The target is a SnoaL-like domain-containing protein.

Target sequence: MSPFLQRFAQDFAALDRHNLDRLEQLYSPDIEFRDPLHRIHGLPALRGYFEQLYSSVTTPHFTFHSFDESGEGQGYLRWTLQFSHPQLRGGRPIRVDGCTYLRWSDRVYLHHDYFDSGALLYEHLPLLGRVIAWLKRRLA

Starting binder sequence: SFAEKVWNYFDDPFLMIMVLMELVIVEKQHTDDKEKADELQDELQDVNVKDDKAVRKVLYKVIKFMEKVVKDLLEEDAKNN

In silico complex, binder last:
Amino acid sequence: MSPFLQRFAQDFAALDRHNLDRLEQLYSPDIEFRDPLHRIHGLPALRGYFEQLYSSVTTPHFTFHSFDESGEGQGYLRWTLQFSHPQLRGGRPIRVDGCTYLRWSDRVYLHHDYFDSGALLYEHLPLLGRVIAWLKRRLA
Amino acid sequence: SFAEKVWNYFDDPFLMIMVLMELVIVEKQHTDDKEKADELQDELQDVNVKDDKAVRKVLYKVIKFMEKVVKDLLEEDAKNN
Repeated sequence: MSPFLQRFAQDFAALDRHNLDRLEQLYSPDIEFRDPLHRIHGLPALRGYFEQLYSSVTTPHFTFHSFDESGEGQGYLRWTLQFSHPQLRGGRPIRVDGCTYLRWSDRVYLHHDYFDSGALLYEHLPLLGRVIAWLKRRLA
Repeated sequence: SFAEKVWNYFDDPFLMIMVLMELVIVEKQHTDDKEKADELQDELQDVNVKDDKAVRKVLYKVIKFMEKVVKDLLEEDAKNN
């Protein structure tokens, strides 16, 4: 059990387009934020990314399955994200499983998300999705 | 053009940019021109999604690069048959 990870997960899940000032409470000014598509350094850039994200998707919802502290000031969250976008699945909910690696002192200074970006994005699109799928098949 | 079809399909430039990022990541695995792929990834991350002209410009660059990668792969297949 990790009180820090449970508190972080609760506060992160409560983020929305109207309360992004709270990022300063979760993340250090020199935060390194990474996911399959982005590498973001610093709190101003992270805030800009979240502003765009929460303006684009509707009703994002995290369900957290585990909170695993792997050493002092580091650990993992395992989760499912549900969200909607008008141009994906006709606006029906999409679920993506993922994992987050965090490093922290008083606040998180490293946040690395791991999830299948294809299951999130291009598998629901007709144009570029077919090109991406064709390219990926050639690697197999 | 294919780029114009992609431009007209997306109502949300943020979604378009995210999909283009995935495309460039996959393209990089199929080309020797890793520096061009890295440049496109940087442009996609840095583009202001509210600046339609900038978003459109990077879209055309990414699609042009995609077309080159696909063309090269198809030409390689033709030589091996």

All structures and outcomes here are computed rather than measured, with each effect judged by comparing predicted interfaces.

## Step 1: F10H/I63T

How does F10H/I63T, in a binder loop and helix 4, compare with the starting design, our first reference?

Prediction: It ranks far worse. Binder F10 rests against target L125, whereas H10 only brushes target Q87, and T63 loses a faint contact with target L128. Binder E22 also loses its salt bridge to target K136. Making two hydrophobic positions more polar may loosen the fit.

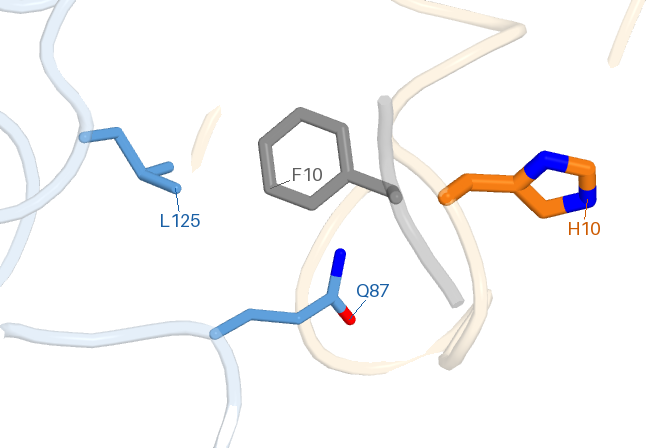
F10H beside target Q87 and L125, with the old side chain gray, the new one orange and target residues blue. These views use one predicted model apiece and draw its polar contacts as dashes; the description keeps to bonds found in a majority of the models.

## Step 2: Y9W/H30L

What does Y9W/H30L do in binder helices 1 and 2?

Prediction: The design ranks better and becomes the reference. W9 keeps the backbone hydrogen bond to target Q87 and trades packing on target L127 for Q87. L30 gives up a hydrogen bond but still lies against target L135, R138 and L139, a leucine-rich patch that may suit a nonpolar side chain. Either change could be responsible.

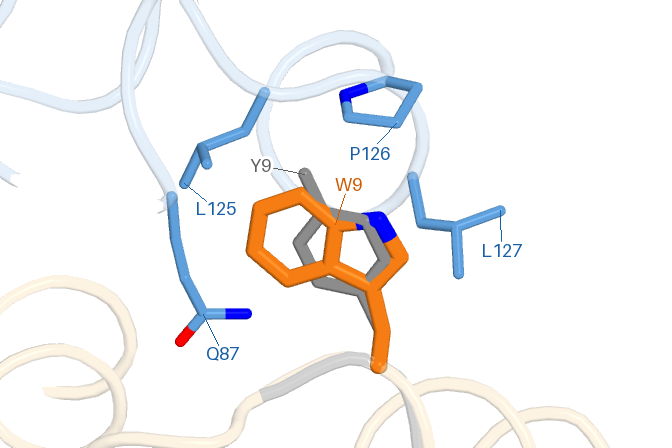
Y9W with target Q87, L125, P126 and L127.

## Step 3: W9Y/V19S

What if W9Y/V19S restores the tyrosine and puts serine in helix 2?

Prediction: This outperforms the reference in silico and replaces it. Y9 adds a hydrogen bond to the backbone of target Q87 but packs less widely. S19 only grazes target L121, L125 and L128, which valine packed against. These contacts do not clearly explain the gain.

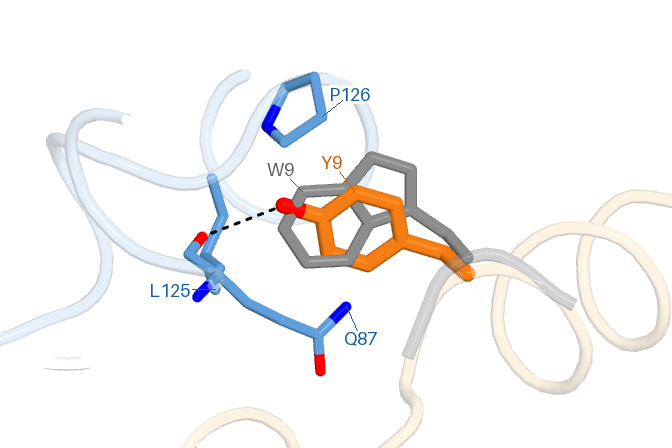
W9Y near target Q87, L125 and P126.

## Step 4: Y9W/Q45N

With V19S/H30L in place, how does Y9W/Q45N fare?

Prediction: It ranks about level, so the reference stays. In helix 3, the shorter N45 still hydrogen bonds to the backbone of target R39. W9 exchanges tyrosine's extra hydrogen bond for packing on target Q87 and L125, possibly an even trade.

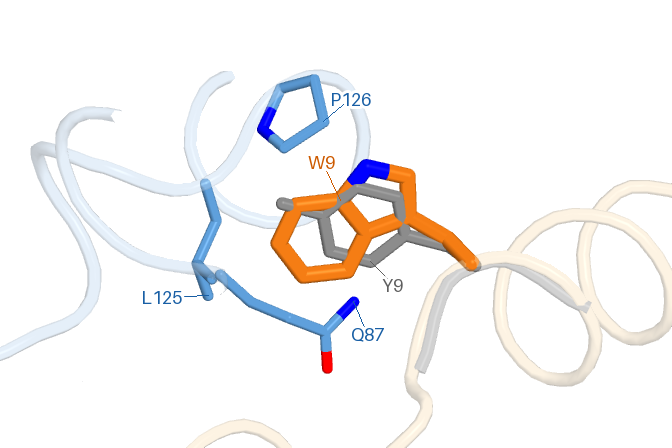
Y9W beside target Q87, L125 and P126.

## Step 5: D12Y/M18S

D12Y/M18S enlarges a loop residue and shrinks one in helix 2. What follows?

Prediction: The pair ranks far worse, and the binder cannot be placed reliably. In the reference, D12 hydrogen bonds to target S56 and H85, while M18 lies on target L37 and H38. Tyrosine may be too bulky for the first site, and serine too small for the second.

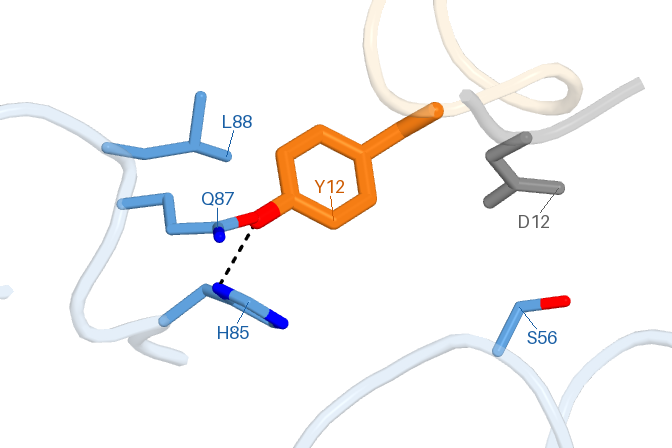
D12Y with target S56, H85, Q87 and L88.

## Step 6: L20I/L23E/D77W

How do helices 2 and 4 take L20I/L23E/D77W?

Prediction: The design underperforms heavily in silico, and the binder shifts. E23 loses leucine's packing on target I132, W77 loses the salt bridge to target R138, and I20 makes no lasting contact. A charge facing hydrophobic surface is one plausible cost.

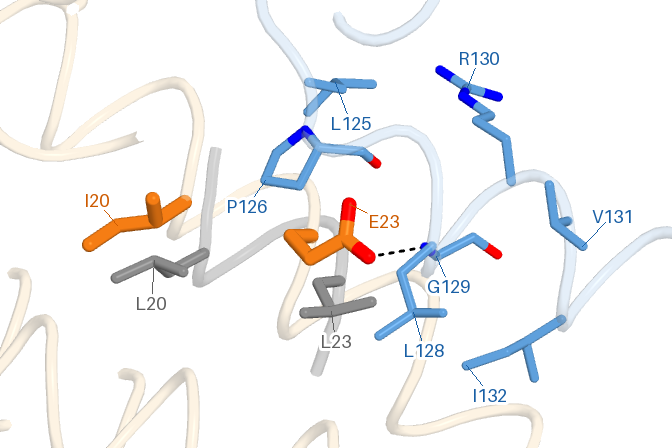
L23E and L20I near target L125, L128, G129 and I132.

## Step 7: D12S/M18Y/Q29L

Where does D12S/M18Y/Q29L land?

Prediction: It ranks far below the reference, with no dependable binding arrangement. Serine removes the charge beside target H85, tyrosine may crowd target L37 and H38, and Q29L alters a contact with target L139. Their effects cannot be separated.

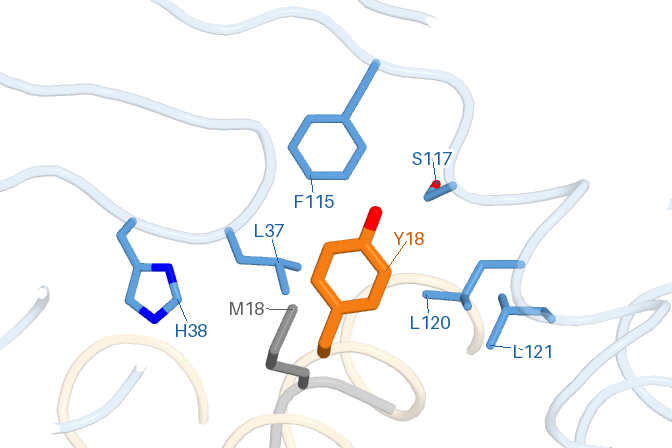
M18Y among target L37, H38, F115 and L121.

## Step 8: D12R/E22K

What happens when D12R/E22K reverses two binder charges?

Prediction: The variant ranks far worse, and its placement is uncertain. In the reference, E22 hydrogen bonds to target S117 and packs against target L37, Y122 and I132. Lysine might be repelled by nearby target K136, while arginine cannot accept hydrogen bonds as D12 can.

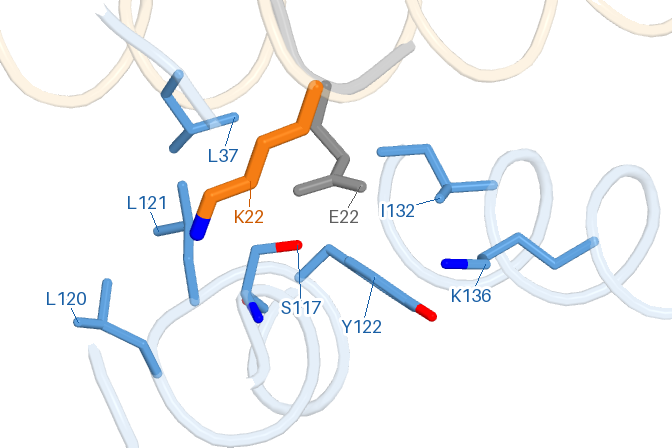
E22K laid onto the reference pose, near target S117, Y122, I132 and K136.

## Step 9: D12E/V26A

And if D12E/V26A alters size while preserving charge?

Prediction: It underperforms by a wide margin in silico. E12 still hydrogen bonds to target S56 and H85, but loses packing on H85 and the backbone bond to target Q87. A26 no longer reaches target L135. Length may matter at either position.

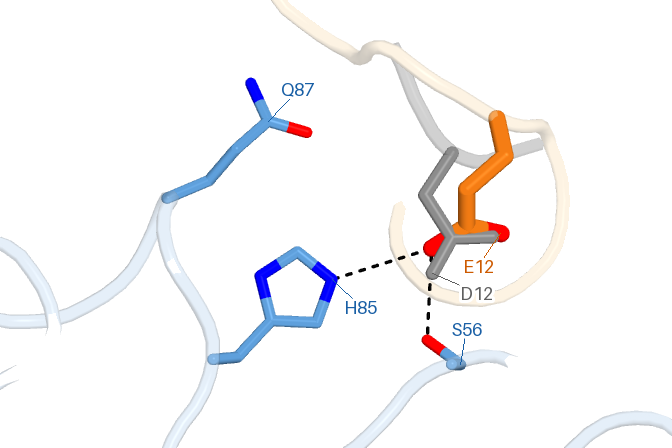
D12E with target S56, H85 and Q87.

## Step 10: F10S/D12E

How does the binder's first loop respond to F10S/D12E?

Prediction: The design ranks far worse. S10 swaps packing on target L125 for a hydrogen bond to target H124. E12 keeps its hydrogen bond to target S56 but not those to H85 and Q87, and binder Y9 also loses its bonds to Q87, suggesting a disturbed loop.

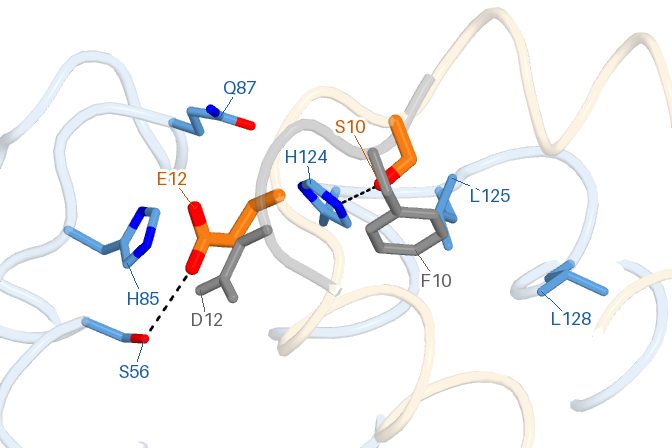
D12E and F10S with target S56, H85, Q87, H124 and L125.

## Step 11: Y9W/V26T/V49A

What comes of Y9W/V26T/V49A, spanning helices 1 and 2 and a later loop?

Prediction: It ranks better and is the new reference. W9 adds packing on target Q87 and L125, and binder M18 regains target L121. T26, branched like valine, holds on to target L135 and K136, while A49 nearly leaves target Q52. Broader packing may help, but Y9W brought no net gain in step 4, so it cannot take the credit alone.

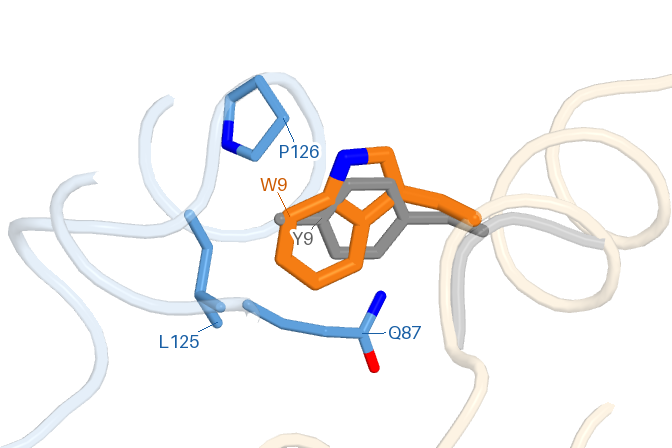
Y9W against target Q87, L125 and P126.

## Step 12: I63M/M66V/D77A

What does I63M/M66V/D77A do to helix 4?

Prediction: The design ranks far worse, and the binder moves. V66 loses methionine's packing on target V131, A77 cannot pair with target R138, and M63 finds no stable partner. Binder F2 also leaves target L127 and L128, so helix 4 may help position the whole binder.

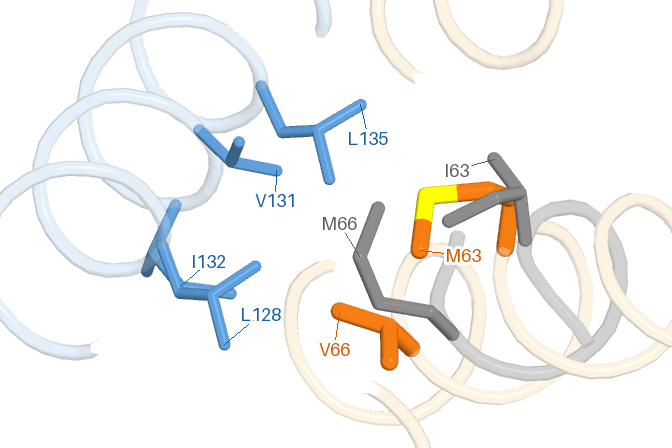
M66V and I63M near target L128, V131, I132 and L135.

## Step 13: D12K/M18K

How does D12K/M18K, which introduces two lysines, compare?

Prediction: It badly underperforms the reference in silico, and no trustworthy complex emerges. K12 replaces the acid bonded to target S56 and H85, and K18 puts a charge where methionine met target L37, H38 and L121. Either could be a chemical mismatch.

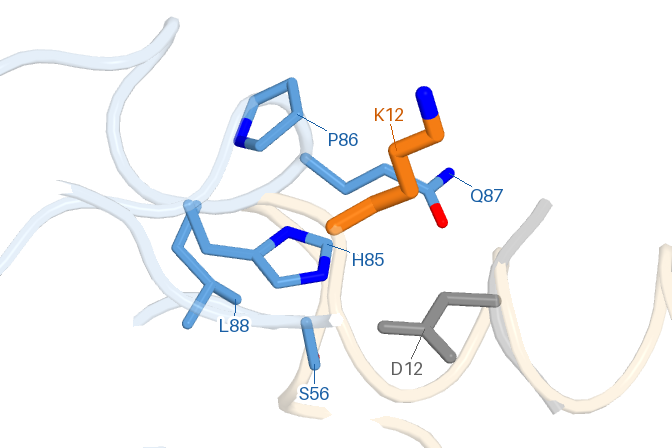
D12K laid onto the reference pose, beside target S56, H85 and Q87.

## Step 14: F2L/F14N

What if F2L/F14N removes aromatic rings from helices 1 and 2?

Prediction: The result ranks far worse. F14 covers target Y49, Q52, L53 and S56, whereas N14 packs only on Q52 and hydrogen bonds to target S55 and S56. L2 largely loses target L127 and L128. The new polar bonds apparently cannot make up for the lost packing.

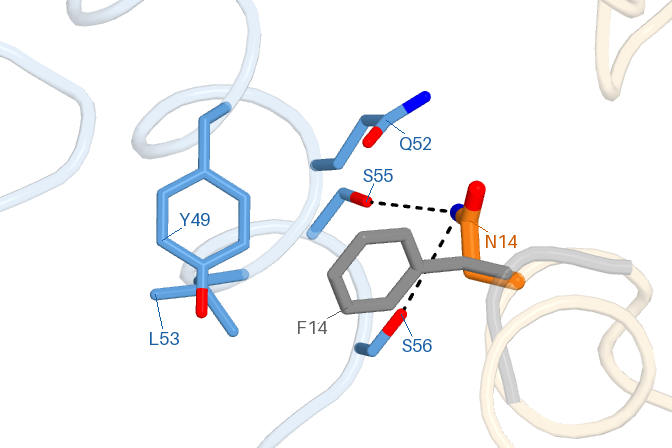
F14N with target Y49, Q52, L53, S55 and S56.

## Step 15: E22D/L23I/D77S

How does E22D/L23I/D77S fare in helices 2 and 4?

Prediction: It ranks far worse, leaving the binder's position unresolved. Aspartate may be too short to reach target S117 and K136 as E22 does. Isoleucine reshapes the side chain facing target I132, and serine cannot form the salt bridge to target R138.

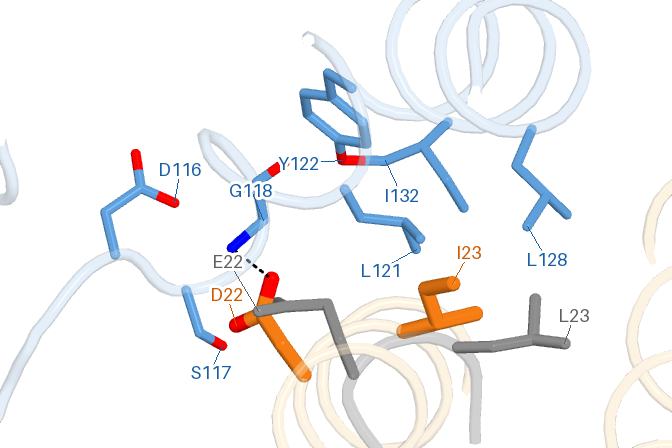
E22D and L23I near target S117, Y122, L128 and I132.

## Step 16: L23Y/L30M

What happens when L23Y/L30M replaces two leucines in helix 2?

Prediction: The variant underperforms sharply in silico and has no reliable placement. Tyrosine may be too large where L23 meets target I132, although an effect of M30 near target L135 and L139 cannot be excluded.

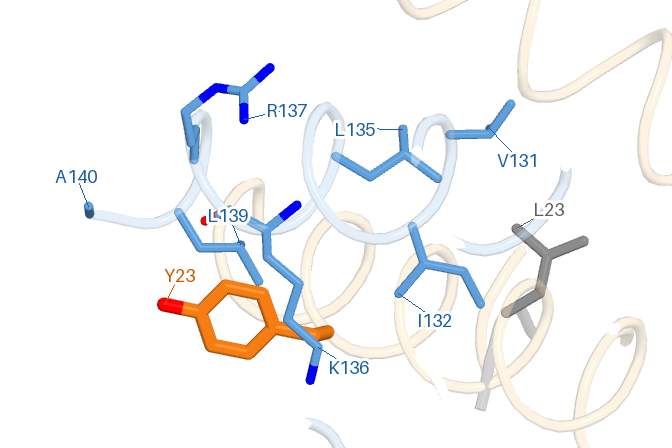
L23Y laid onto the reference pose, near target V131, I132, L135 and K136.

## Step 17: L30Y/M66Q

Where does L30Y/M66Q, adding polar groups to helices 2 and 4, rank?

Prediction: Far worse than the reference. Y30 gains a hydrogen bond to the backbone of target L135 but loses target R138, and binder Q29 loses target L139. Q66 still touches target V131, where burying an amide may be costly.

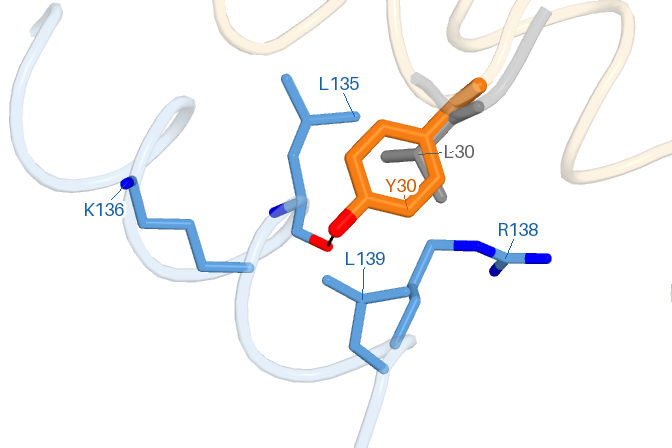
L30Y with target L135, K136, R138 and L139.

## Step 18: F2D/L15I

What is the effect of F2D/L15I in helices 1 and 2?

Prediction: The design ranks far worse. D2 abandons target L127 and L128, probably poor partners for a charge. I15 keeps target H85 and L88 but loses L121, and binder W9 stops packing on target Q87 and L125.

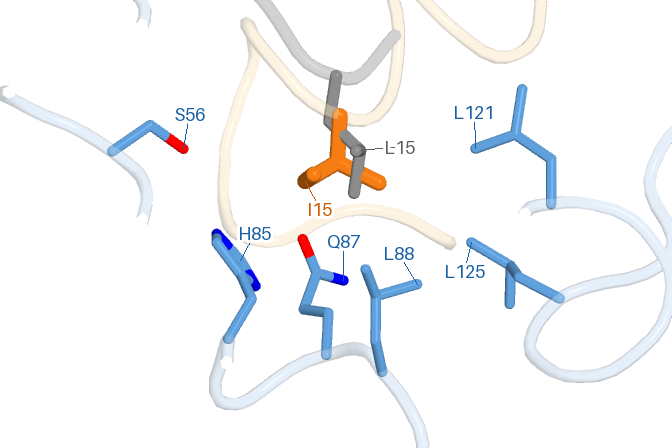
L15I among target H85, L88 and L121.

## What the predictions favor

The best design is the reference from step 11. It carries Y9W/V19S/V26T/H30L/V49A, ranks far better than the start and has a confidently predicted interface.

Final binder sequence: SFAEKVWNWFDDPFLMIMSLMELVITEKQLTDDKEKADELQDELQDVNAKDDKAVRKVLYKVIKFMEKVVKDLLEEDAKNN

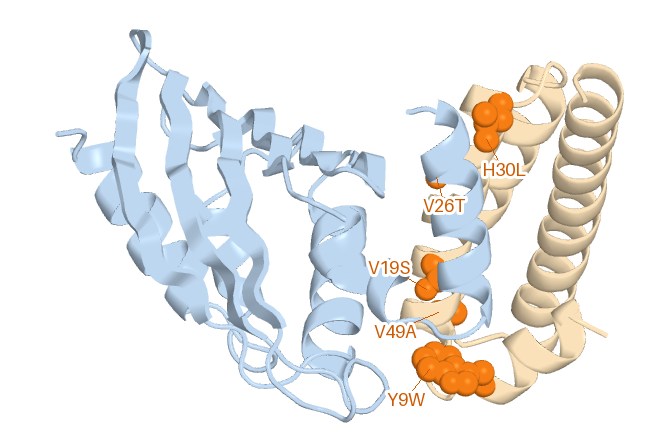
The whole final complex, with the target pale blue, the binder pale orange and side chains that differ from the start as orange spheres.

Because changes always came in groups, preferences at single positions are inferences. The predictions favor broad hydrophobic coverage: binder F2 on target L127 and L128, F10 on target L125, and F14 on target Y49 and L53. Helix 2 adds L15 against target L88, M18 against target L37, L23 against target I132, and L30 against target L135 and L139. Helix 4 supplies M66 against target V131.

Three binder acids provide the favored polar anchors: D12 at target S56 and H85, E22 at target S117 and K136, and D77 at target R138. There is latitude elsewhere in the binder, with tyrosine or tryptophan at 9, valine or serine at 19, and valine or threonine at 26.

The predictions argue against removing the phenylalanine rings, placing charges at hydrophobic positions 2, 18 and 23, or altering the acids even in length. Every variant that replaces D12 ranks far worse, including those with glutamate.